Target, a late embryogenesis abundant protein (LEA-2 subgroup) from Camelineae, possibly one domain of it: MVRSNDVKFQVYDVELTHFDLESNNNLQYSLSLNLSIRNSKSSIGIHYDRFEATVYYMNQRLGAVPMPLFYLGSKSTTLLRALFEGQTLVLLNGNERKKFEDDQKTGVYRIDLKLSINFRVMVLHLVTWPMKPIVRCHLKIPLALGSSNSNGRFDFQSTRCHVGF

Starting antibody Fv: VH: EVQLQQSGVELVRAGSSVKMSCKASGYTFTSYYMNWVKQRPGQGLEWIGYNFASTGYTTYNEKFKGKTTLTVDKSSNTAYMQLRSLTSEDSAVYFCARDPQNLPGDILEYWGQGTTLTVSS VL: DIQMTQIPSSLSASLGDRVSISCRASQDIDGFLNWYQQKPDGTIKLLIYFTSNLLSGVPSRFSGSGSGTDYSLTISNLEQEDIATYFCQQDFKRTVTFGGGTKLEIK

In silico complex, binder last:
Amino acid sequence: MVRSNDVKFQVYDVELTHFDLESNNNLQYSLSLNLSIRNSKSSIGIHYDRFEATVYYMNQRLGAVPMPLFYLGSKSTTLLRALFEGQTLVLLNGNERKKFEDDQKTGVYRIDLKLSINFRVMVLHLVTWPMKPIVRCHLKIPLALGSSNSNGRFDFQSTRCHVGF
Amino acid sequence: EVQLQQSGVELVRAGSSVKMSCKASGYTFTSYYMNWVKQRPGQGLEWIGYNFASTGYTTYNEKFKGKTTLTVDKSSNTAYMQLRSLTSEDSAVYFCARDPQNLPGDILEYWGQGTTLTVSS
Amino acid sequence: DIQMTQIPSSLSASLGDRVSISCRASQDIDGFLNWYQQKPDGTIKLLIYFTSNLLSGVPSRFSGSGSGTDYSLTISNLEQEDIATYFCQQDFKRTVTFGGGTKLEIK
Repeated sequence: MVRSNDVKFQVYDVELTHFDLESNNNLQYSLSLNLSIRNSKSSIGIHYDRFEATVYYMNQRLGAVPMPLFYLGSKSTTLLRALFEGQTLVLLNGNERKKFEDDQKTGVYRIDLKLSINFRVMVLHLVTWPMKPIVRCHLKIPLALGSSNSNGRFDFQSTRCHVGF
Repeated sequence: EVQLQQSGVELVRAGSSVKMSCKASGYTFTSYYMNWVKQRPGQGLEWIGYNFASTGYTTYNEKFKGKTTLTVDKSSNTAYMQLRSLTSEDSAVYFCARDPQNLPGDILEYWGQGTTLTVSS
Repeated sequence: DIQMTQIPSSLSASLGDRVSISCRASQDIDGFLNWYQQKPDGTIKLLIYFTSNLLSGVPSRFSGSGSGTDYSLTISNLEQEDIATYFCQQDFKRTVTFGGGTKLEIK
């Protein structure tokens, strides 16, 4: 049995190099997320069979990318980088528009990451439990390129994600 | 097949500037970081910085700020490094290098062949 | 800056030997350490990232280990093609520095 504390997902670095909402409601973005994934158990291995990363702004989906599949043995950590680039129609109500303007003023955007995963647990050479965890990360991501409105840089704080089974 | 083809040997006078190139092929140029590394004989390797080809975002080693300018031309899949106010300390081999797919941008998987720069007085 | 000290600076060993190269950081780098091989012709390739993760195509006789400030690259069953200079490199918290290199020769 794998519990939420046995598998650790962490966003340890980010680079948001573009985040522009145009007057036509087209949001252009370029975001790189560096993740670490750790299996803390000494007696199990984990086979990642499906792995998709999706980013949201104001609960609106910006984009999704497939991630490499892998096996992660006991007491092991791997790194992954997800790159999200594109443009998306984003319709913000009045309250959401004000929140966007606040983020723009600070140069720090509140972006949510969801990891949709299918994995299998291996115990004593047996593949046993297929599981479909959902991993959620609430990120405060500073804009990497300076705008005239972003004179002080907010350092990104490494963020541990919540794992739900 | 990922290939990084660097420009040829440079012999230049002290005080001048030089611009060298790194032409990329075999991958989607705008999806990766292009790193630059300096190697002097007996001095090992020094990281100069990287440029994210999609947006032009650039990070420099503090030692090389003011000395170097890293740029990209997306239409030709080419990264450039300009060095200015050249001195004999700038004589070295310079490499471009690209990050691996789905790994941090400052891990250097694919390397160009190097450009040798000799600065004469 | 995080300084990387690599020991030894040169190493002479026989075919089939097991050799280890040490890399020490001036501060804790939390496993963010990579290893590179530079062949005599000057070509460079990545062997290992994040302490111990081998790239695809790298022979299993190469292994990496360590934590905190102390890291090592081990080559078991040394082969002729392993003649090269080996570099460690940290990439902790958006900083990048290399060790001074270890030149490996076959006796």

The site is mostly beta strand. The target presents acidic Asp13, Glu15 and Glu85, basic Arg81, and uncharged side chains such as Tyr12, Thr17, Thr77, Leu79 and Leu83, with Pro68 in a loop. Antibody residues are labelled heavy or light and numbered sequentially along each chain. All structures and outcomes here are computed, with no measured affinities behind them.

The first candidate changes heavy proline 104 to glutamate and underperforms badly in silico. The CDR-H3 proline rests against target Asn34 and Leu79, and without it the complex cannot be modelled reliably. A flexible, charged side chain probably makes a poor replacement for a compact ring that also stiffens the loop.

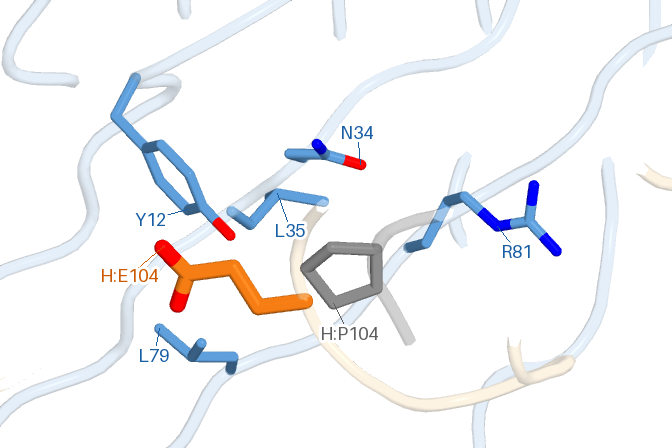
Heavy proline 104 to glutamate, overlaid on the earlier pose near target Asn34 and Leu79, with the old side chain gray, the new one orange and target residues blue. These views use one predicted model apiece and draw its polar contacts as dashes; the text follows the consensus of the predictions, so the two can differ.

Heavy aspartate 99 to phenylalanine is a large predicted loss. This CDR-H3 aspartate forms a salt bridge with target Arg81, which a phenyl ring cannot do. The variant has no dependable pose, suggesting that the charge pair helps anchor the loop.

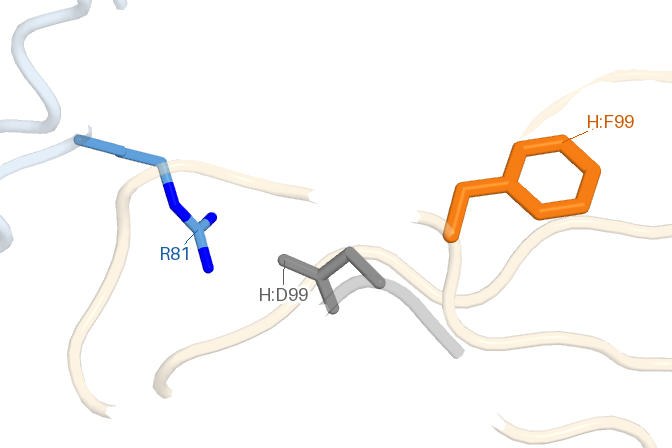
Heavy aspartate 99 to phenylalanine, overlaid on the earlier pose beside target Arg81.

Changing heavy tyrosine 33 to leucine and heavy tyrosine 50 to leucine together is predicted to be very harmful. Both tyrosines hydrogen bond to target Glu15, and heavy Tyr33 also lies against Glu15 and Arg81. Leucines offer the carboxylate no donor, which may explain the uncertain docking, though their separate effects are unknown.

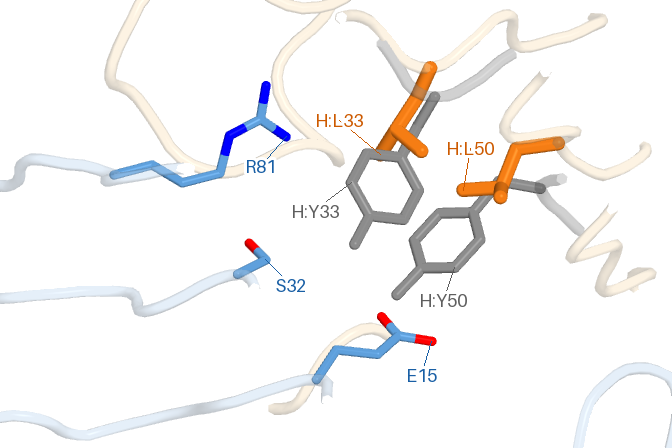
Heavy tyrosines 33 and 50 to leucine, with target Glu15 and Arg81.

Next come heavy phenylalanine 52 to leucine and heavy proline 104 to tyrosine, and the pair underperforms severely in silico. The phenylalanine, in CDR-H2, covers target Leu83 and Glu85. No trustworthy new contacts emerge. The earlier result at heavy 104 makes losing the proline a suspect, without clearing the leucine.

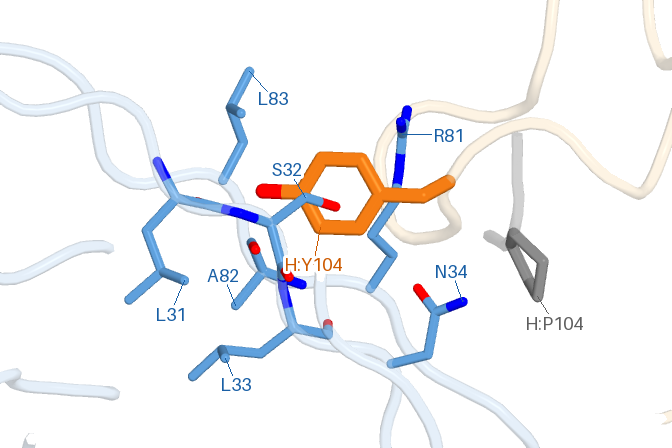
Heavy proline 104 to tyrosine, overlaid on the earlier pose near target Asn34, Arg81 and Leu83.

Light arginine 94 to tyrosine brings a large predicted loss. From CDR-L3, the arginine makes a salt bridge with target Asp13 and a hydrogen bond to the backbone of target Val14. The variant's placement is unresolved, plausibly because tyrosine brings no positive charge to this acidic strand.

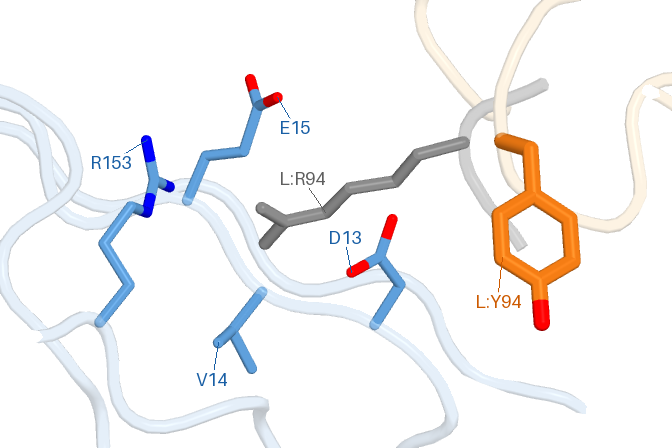
Light arginine 94 to tyrosine, overlaid on the earlier pose by target Asp13, Val14 and Glu15.

Heavy proline 104 to valine with light phenylalanine 50 to glutamine is predicted to be strongly harmful. Both original residues contact target Leu79, and the CDR-L2 phenylalanine also meets target Thr77. Valine lacks proline's backbone constraint and glutamine is polar, so either could underlie the failure to find a convincing pose.

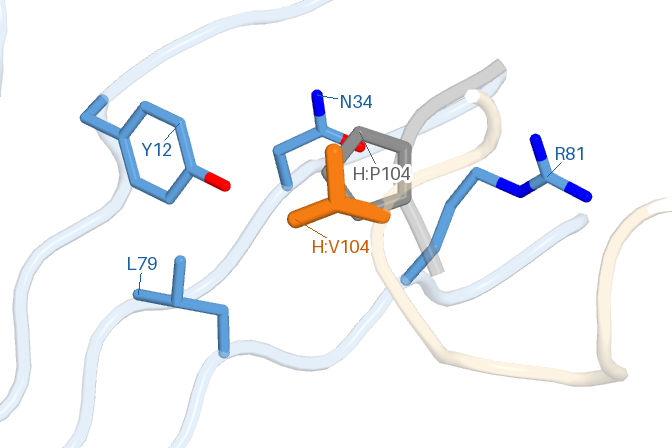
Heavy proline 104 to valine, with target Tyr12, Asn34, Leu79 and Arg81.

With heavy serine 31 to isoleucine, the design underperforms by a wide margin in silico. This CDR-H1 serine only grazes target Arg81 and Leu83, yet the variant cannot be placed with confidence. Those faint contacts do not explain the result.

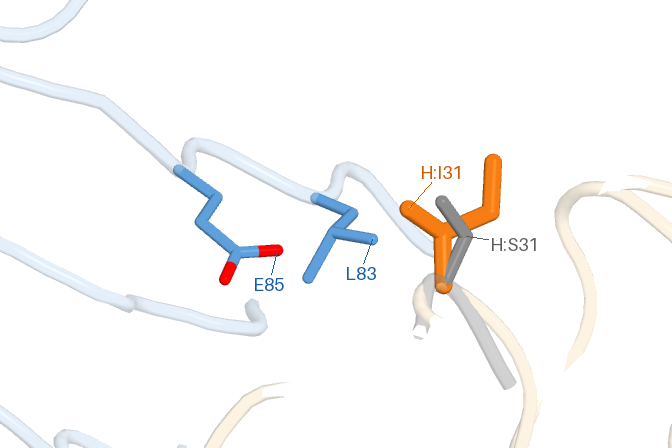
Heavy serine 31 to isoleucine, near target Leu83 and Glu85.

Heavy leucine 103 to phenylalanine is also a large predicted loss. The leucine leans on target Leu79 while its backbone hydrogen bonds to target Arg81. No reliable complex results, so perhaps this stretch of CDR-H3 needs leucine's particular shape to position its backbone.

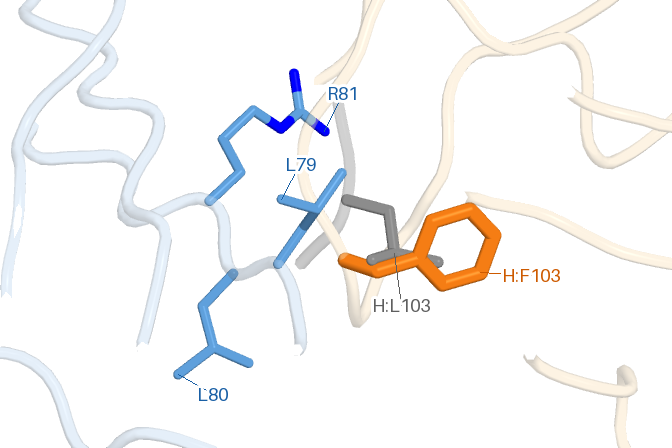
Heavy leucine 103 to phenylalanine, overlaid on the earlier pose along target Leu79, Leu80 and Arg81.

Heavy tyrosine 33 to aspartate is predicted to be very harmful, and its pose is uncertain. It removes the ring lying against target Glu15 and Arg81, along with the hydroxyl that bonds to Glu15. As with leucine, losing those features may matter, and aspartate could also repel the glutamate.

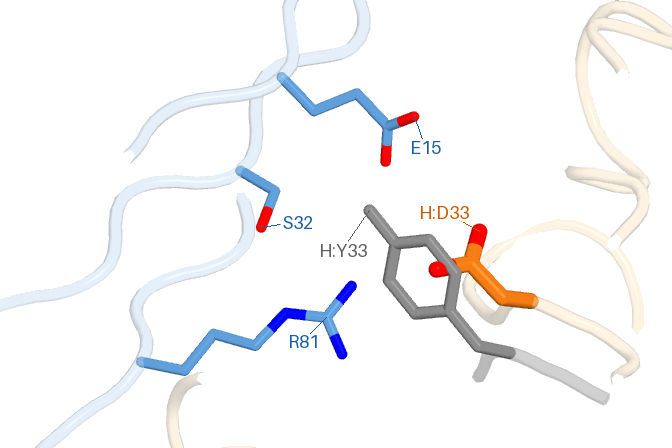
Heavy tyrosine 33 to aspartate, between target Glu15 and Arg81.

Light tyrosine 49 to proline underperforms heavily in silico, leaving no credible docking. This framework residue only brushes target Thr78, which is little to lose. Proline may instead distort the strand leading into CDR-L2.

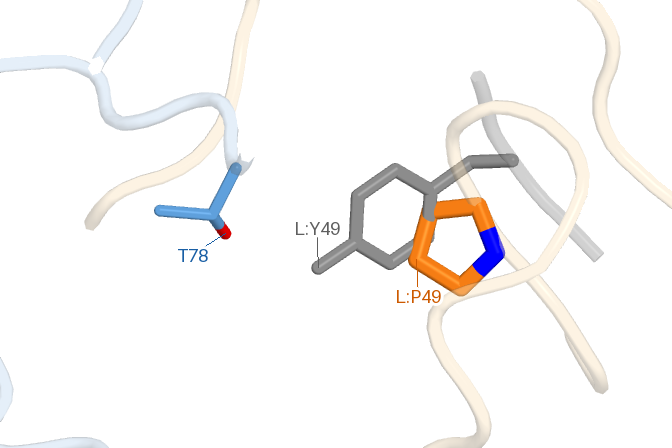
Light tyrosine 49 to proline, beside target Thr78.

Heavy phenylalanine 52 to glutamine gives a large predicted gain and becomes the best design so far. The ring's contacts with target Leu83 and Glu85 give way to hydrogen bonds from the amide to target Glu15 and Thr17. Heavy Tyr33 stops pressing against Glu15, and heavy Thr55 loses its hydrogen bond to Thr17. The exchange suggests that engaging this polar strand is worth more here than covering Leu83.

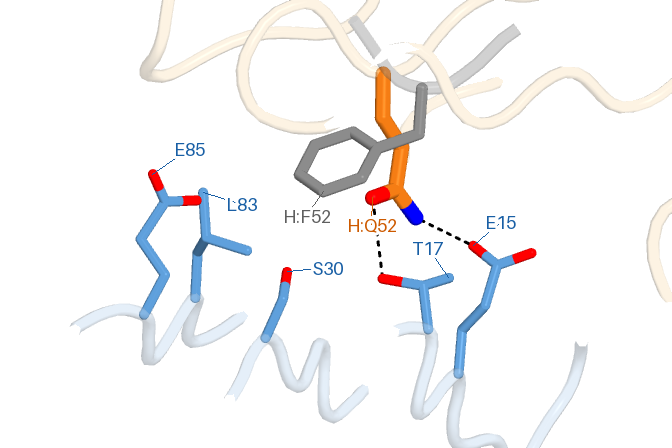
Heavy phenylalanine 52 to glutamine, with target Glu15, Thr17, Leu83 and Glu85.

On that background, heavy tyrosine 57 to arginine plus heavy glutamine 101 to isoleucine is predicted to be strongly harmful. The CDR-H2 tyrosine lies across target Thr17, Ala144 and Leu145, whereas the CDR-H3 glutamine has no lasting target contact. With no reliable pose, this candidate alone cannot tell us which substitution is responsible.

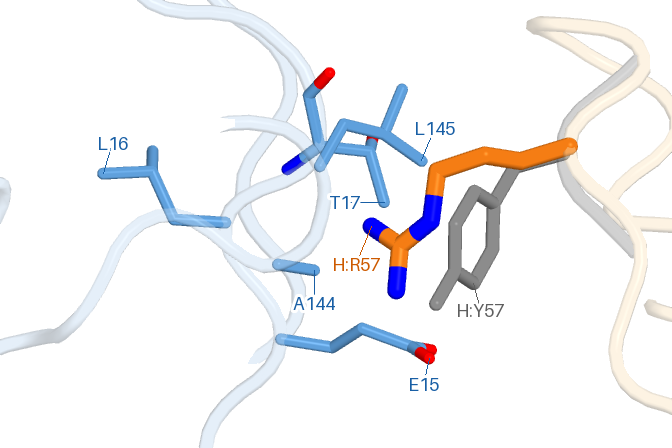
Heavy tyrosine 57 to arginine, overlaid on the earlier pose near target Glu15, Thr17, Ala144 and Leu145.

Heavy tyrosine 57 to arginine with heavy glycine 105 to arginine outperforms the best design so far in silico, and both substitutions are carried forward. Heavy Arg57 trades the tyrosine's packing for a salt bridge with target Glu15 and a hydrogen bond to the backbone of target Gly146. Heavy 105, previously just skimming target Arg81, now also forms a salt bridge with Glu15.

Elsewhere, the backbone of heavy Pro100 gains a hydrogen bond to target Arg81. Heavy Tyr33 loses its packing with Arg81, heavy Tyr50 its hydrogen bond to target Glu15, and heavy Leu103 its packing with target Leu79. Charge pairing probably outweighs these losses, though neither arginine can be credited alone. Since heavy Arg57 is accommodated here, the previous loss may stem from heavy Ile101 or from lacking heavy Arg105.

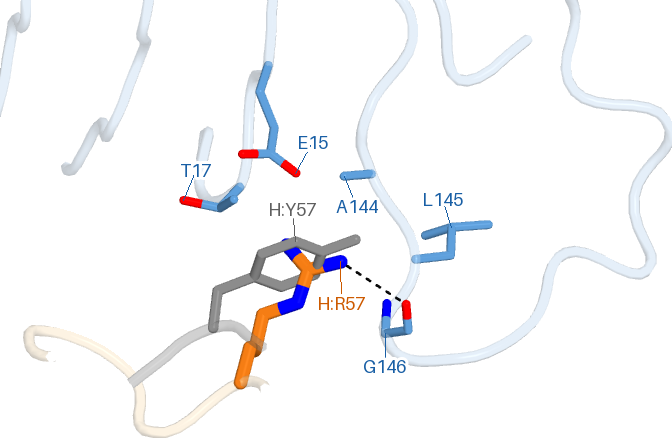
Heavy tyrosine 57 to arginine, with target Glu15, Thr17, Ala144, Leu145 and Gly146.

Heavy leucine 103 to serine is a large predicted loss. The leucine's remaining contact is its backbone hydrogen bond to target Arg81, which serine could in principle keep, yet the pose becomes unreliable. With both a larger and a smaller replacement faring poorly, leucine may be supporting the loop's shape.

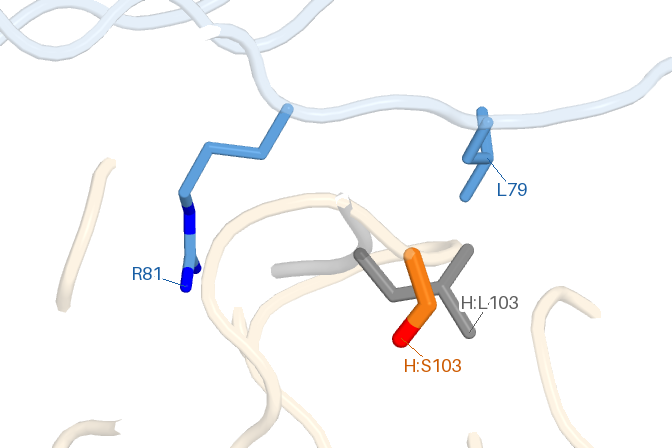
Heavy leucine 103 to serine, near target Leu79 and Arg81.

Heavy asparagine 102 to phenylalanine with light phenylalanine 92 to serine is predicted to be harmless but no improvement, and is not kept. Heavy 102 retains its contact with target Pro68 and its backbone pairing with target Arg81. It gains packing against target Met67 but loses the side-chain hydrogen bond to Arg81's backbone, perhaps an even trade. Light 92 has no persistent target contact in either form.

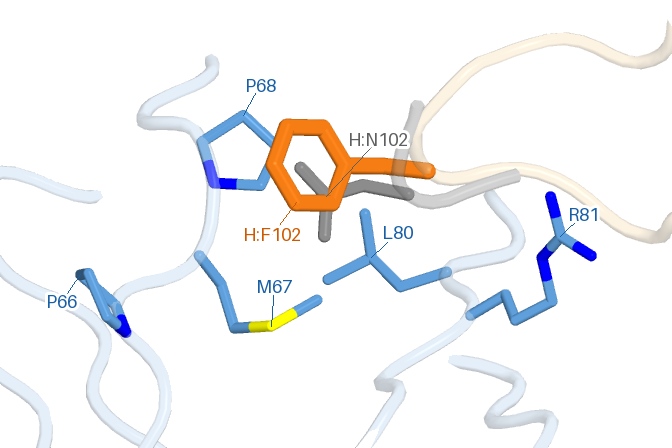
Heavy asparagine 102 to phenylalanine, with target Met67, Pro68 and Arg81.

Heavy tyrosine 33 to arginine and light tyrosine 49 to arginine together underperform sharply in silico. By this stage heavy Tyr33 has only glancing contact with target Glu15 and Arg81, while light Tyr49 hydrogen bonds to target Thr78. The variant has no dependable pose, and either substitution could be responsible. Adding positive charge near Glu15 is evidently not enough to ensure a predicted gain.

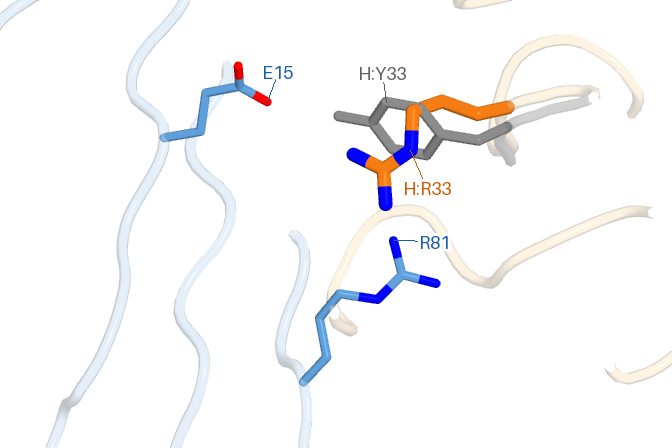
Heavy tyrosine 33 to arginine, overlaid on the earlier pose by target Glu15 and Arg81.

Heavy tyrosine 32 to tryptophan with light phenylalanine 50 to leucine is a clear predicted loss. Heavy 32 goes from no stable contact to brushing target Arg81. The leucine keeps the contacts with target Thr77 and Leu79 and adds Thr78, but heavy Asn102 loses its side-chain hydrogen bond to Arg81's backbone. That might contribute, though the cause cannot be assigned to either substitution.

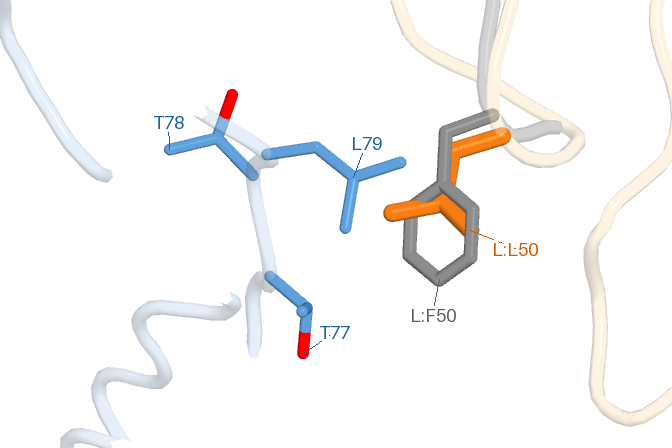
Light phenylalanine 50 to leucine, against target Thr77, Thr78 and Leu79.

The best design overall carries heavy Gln52, Arg57 and Arg105. It far outperforms the start in silico, with a confidently modelled interface.

Final sequence: VH: EVQLQQSGVELVRAGSSVKMSCKASGYTFTSYYMNWVKQRPGQGLEWIGYNQASTGRTTYNEKFKGKTTLTVDKSSNTAYMQLRSLTSEDSAVYFCARDPQNLPRDILEYWGQGTTLTVSS VL: DIQMTQIPSSLSASLGDRVSISCRASQDIDGFLNWYQQKPDGTIKLLIYFTSNLLSGVPSRFSGSGSGTDYSLTISNLEQEDIATYFCQQDFKRTVTFGGGTKLEIK

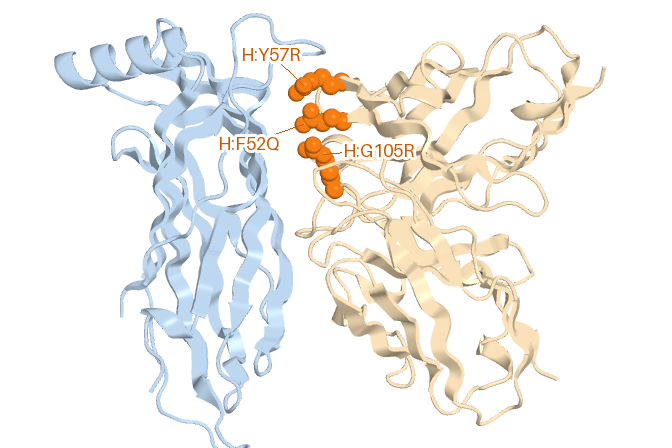
The final complex, with the target pale blue, the binder pale orange and side chains that differ from the start as orange spheres.

For this target, the predictions favor positive side chains facing the acidic strand: heavy Arg57 and Arg105 at target Glu15, and light Arg94 at both Asp13 and Glu15. They also favor glutamine over phenylalanine at heavy 52, although its hydrogen bonds are not among the final model's main contacts.

Target Arg81 calls for an acidic partner, heavy Asp99, and for backbone hydrogen bonds from heavy Pro100, Asn102 and Leu103. Target Leu79 is best met by nonpolar rings, namely heavy Pro104 and light Phe32 and Phe50, with light Tyr49 hydrogen bonding to neighbouring Thr78.

The predictions argue against removing the salt bridges or replacing heavy Tyr33, Leu103 or Pro104. They also disfavor isoleucine at heavy 31 and proline at light 49, so a faint contact does not mark a position as free to change. Heavy 102 and light 92 look more forgiving, at least for the pair of substitutions tried.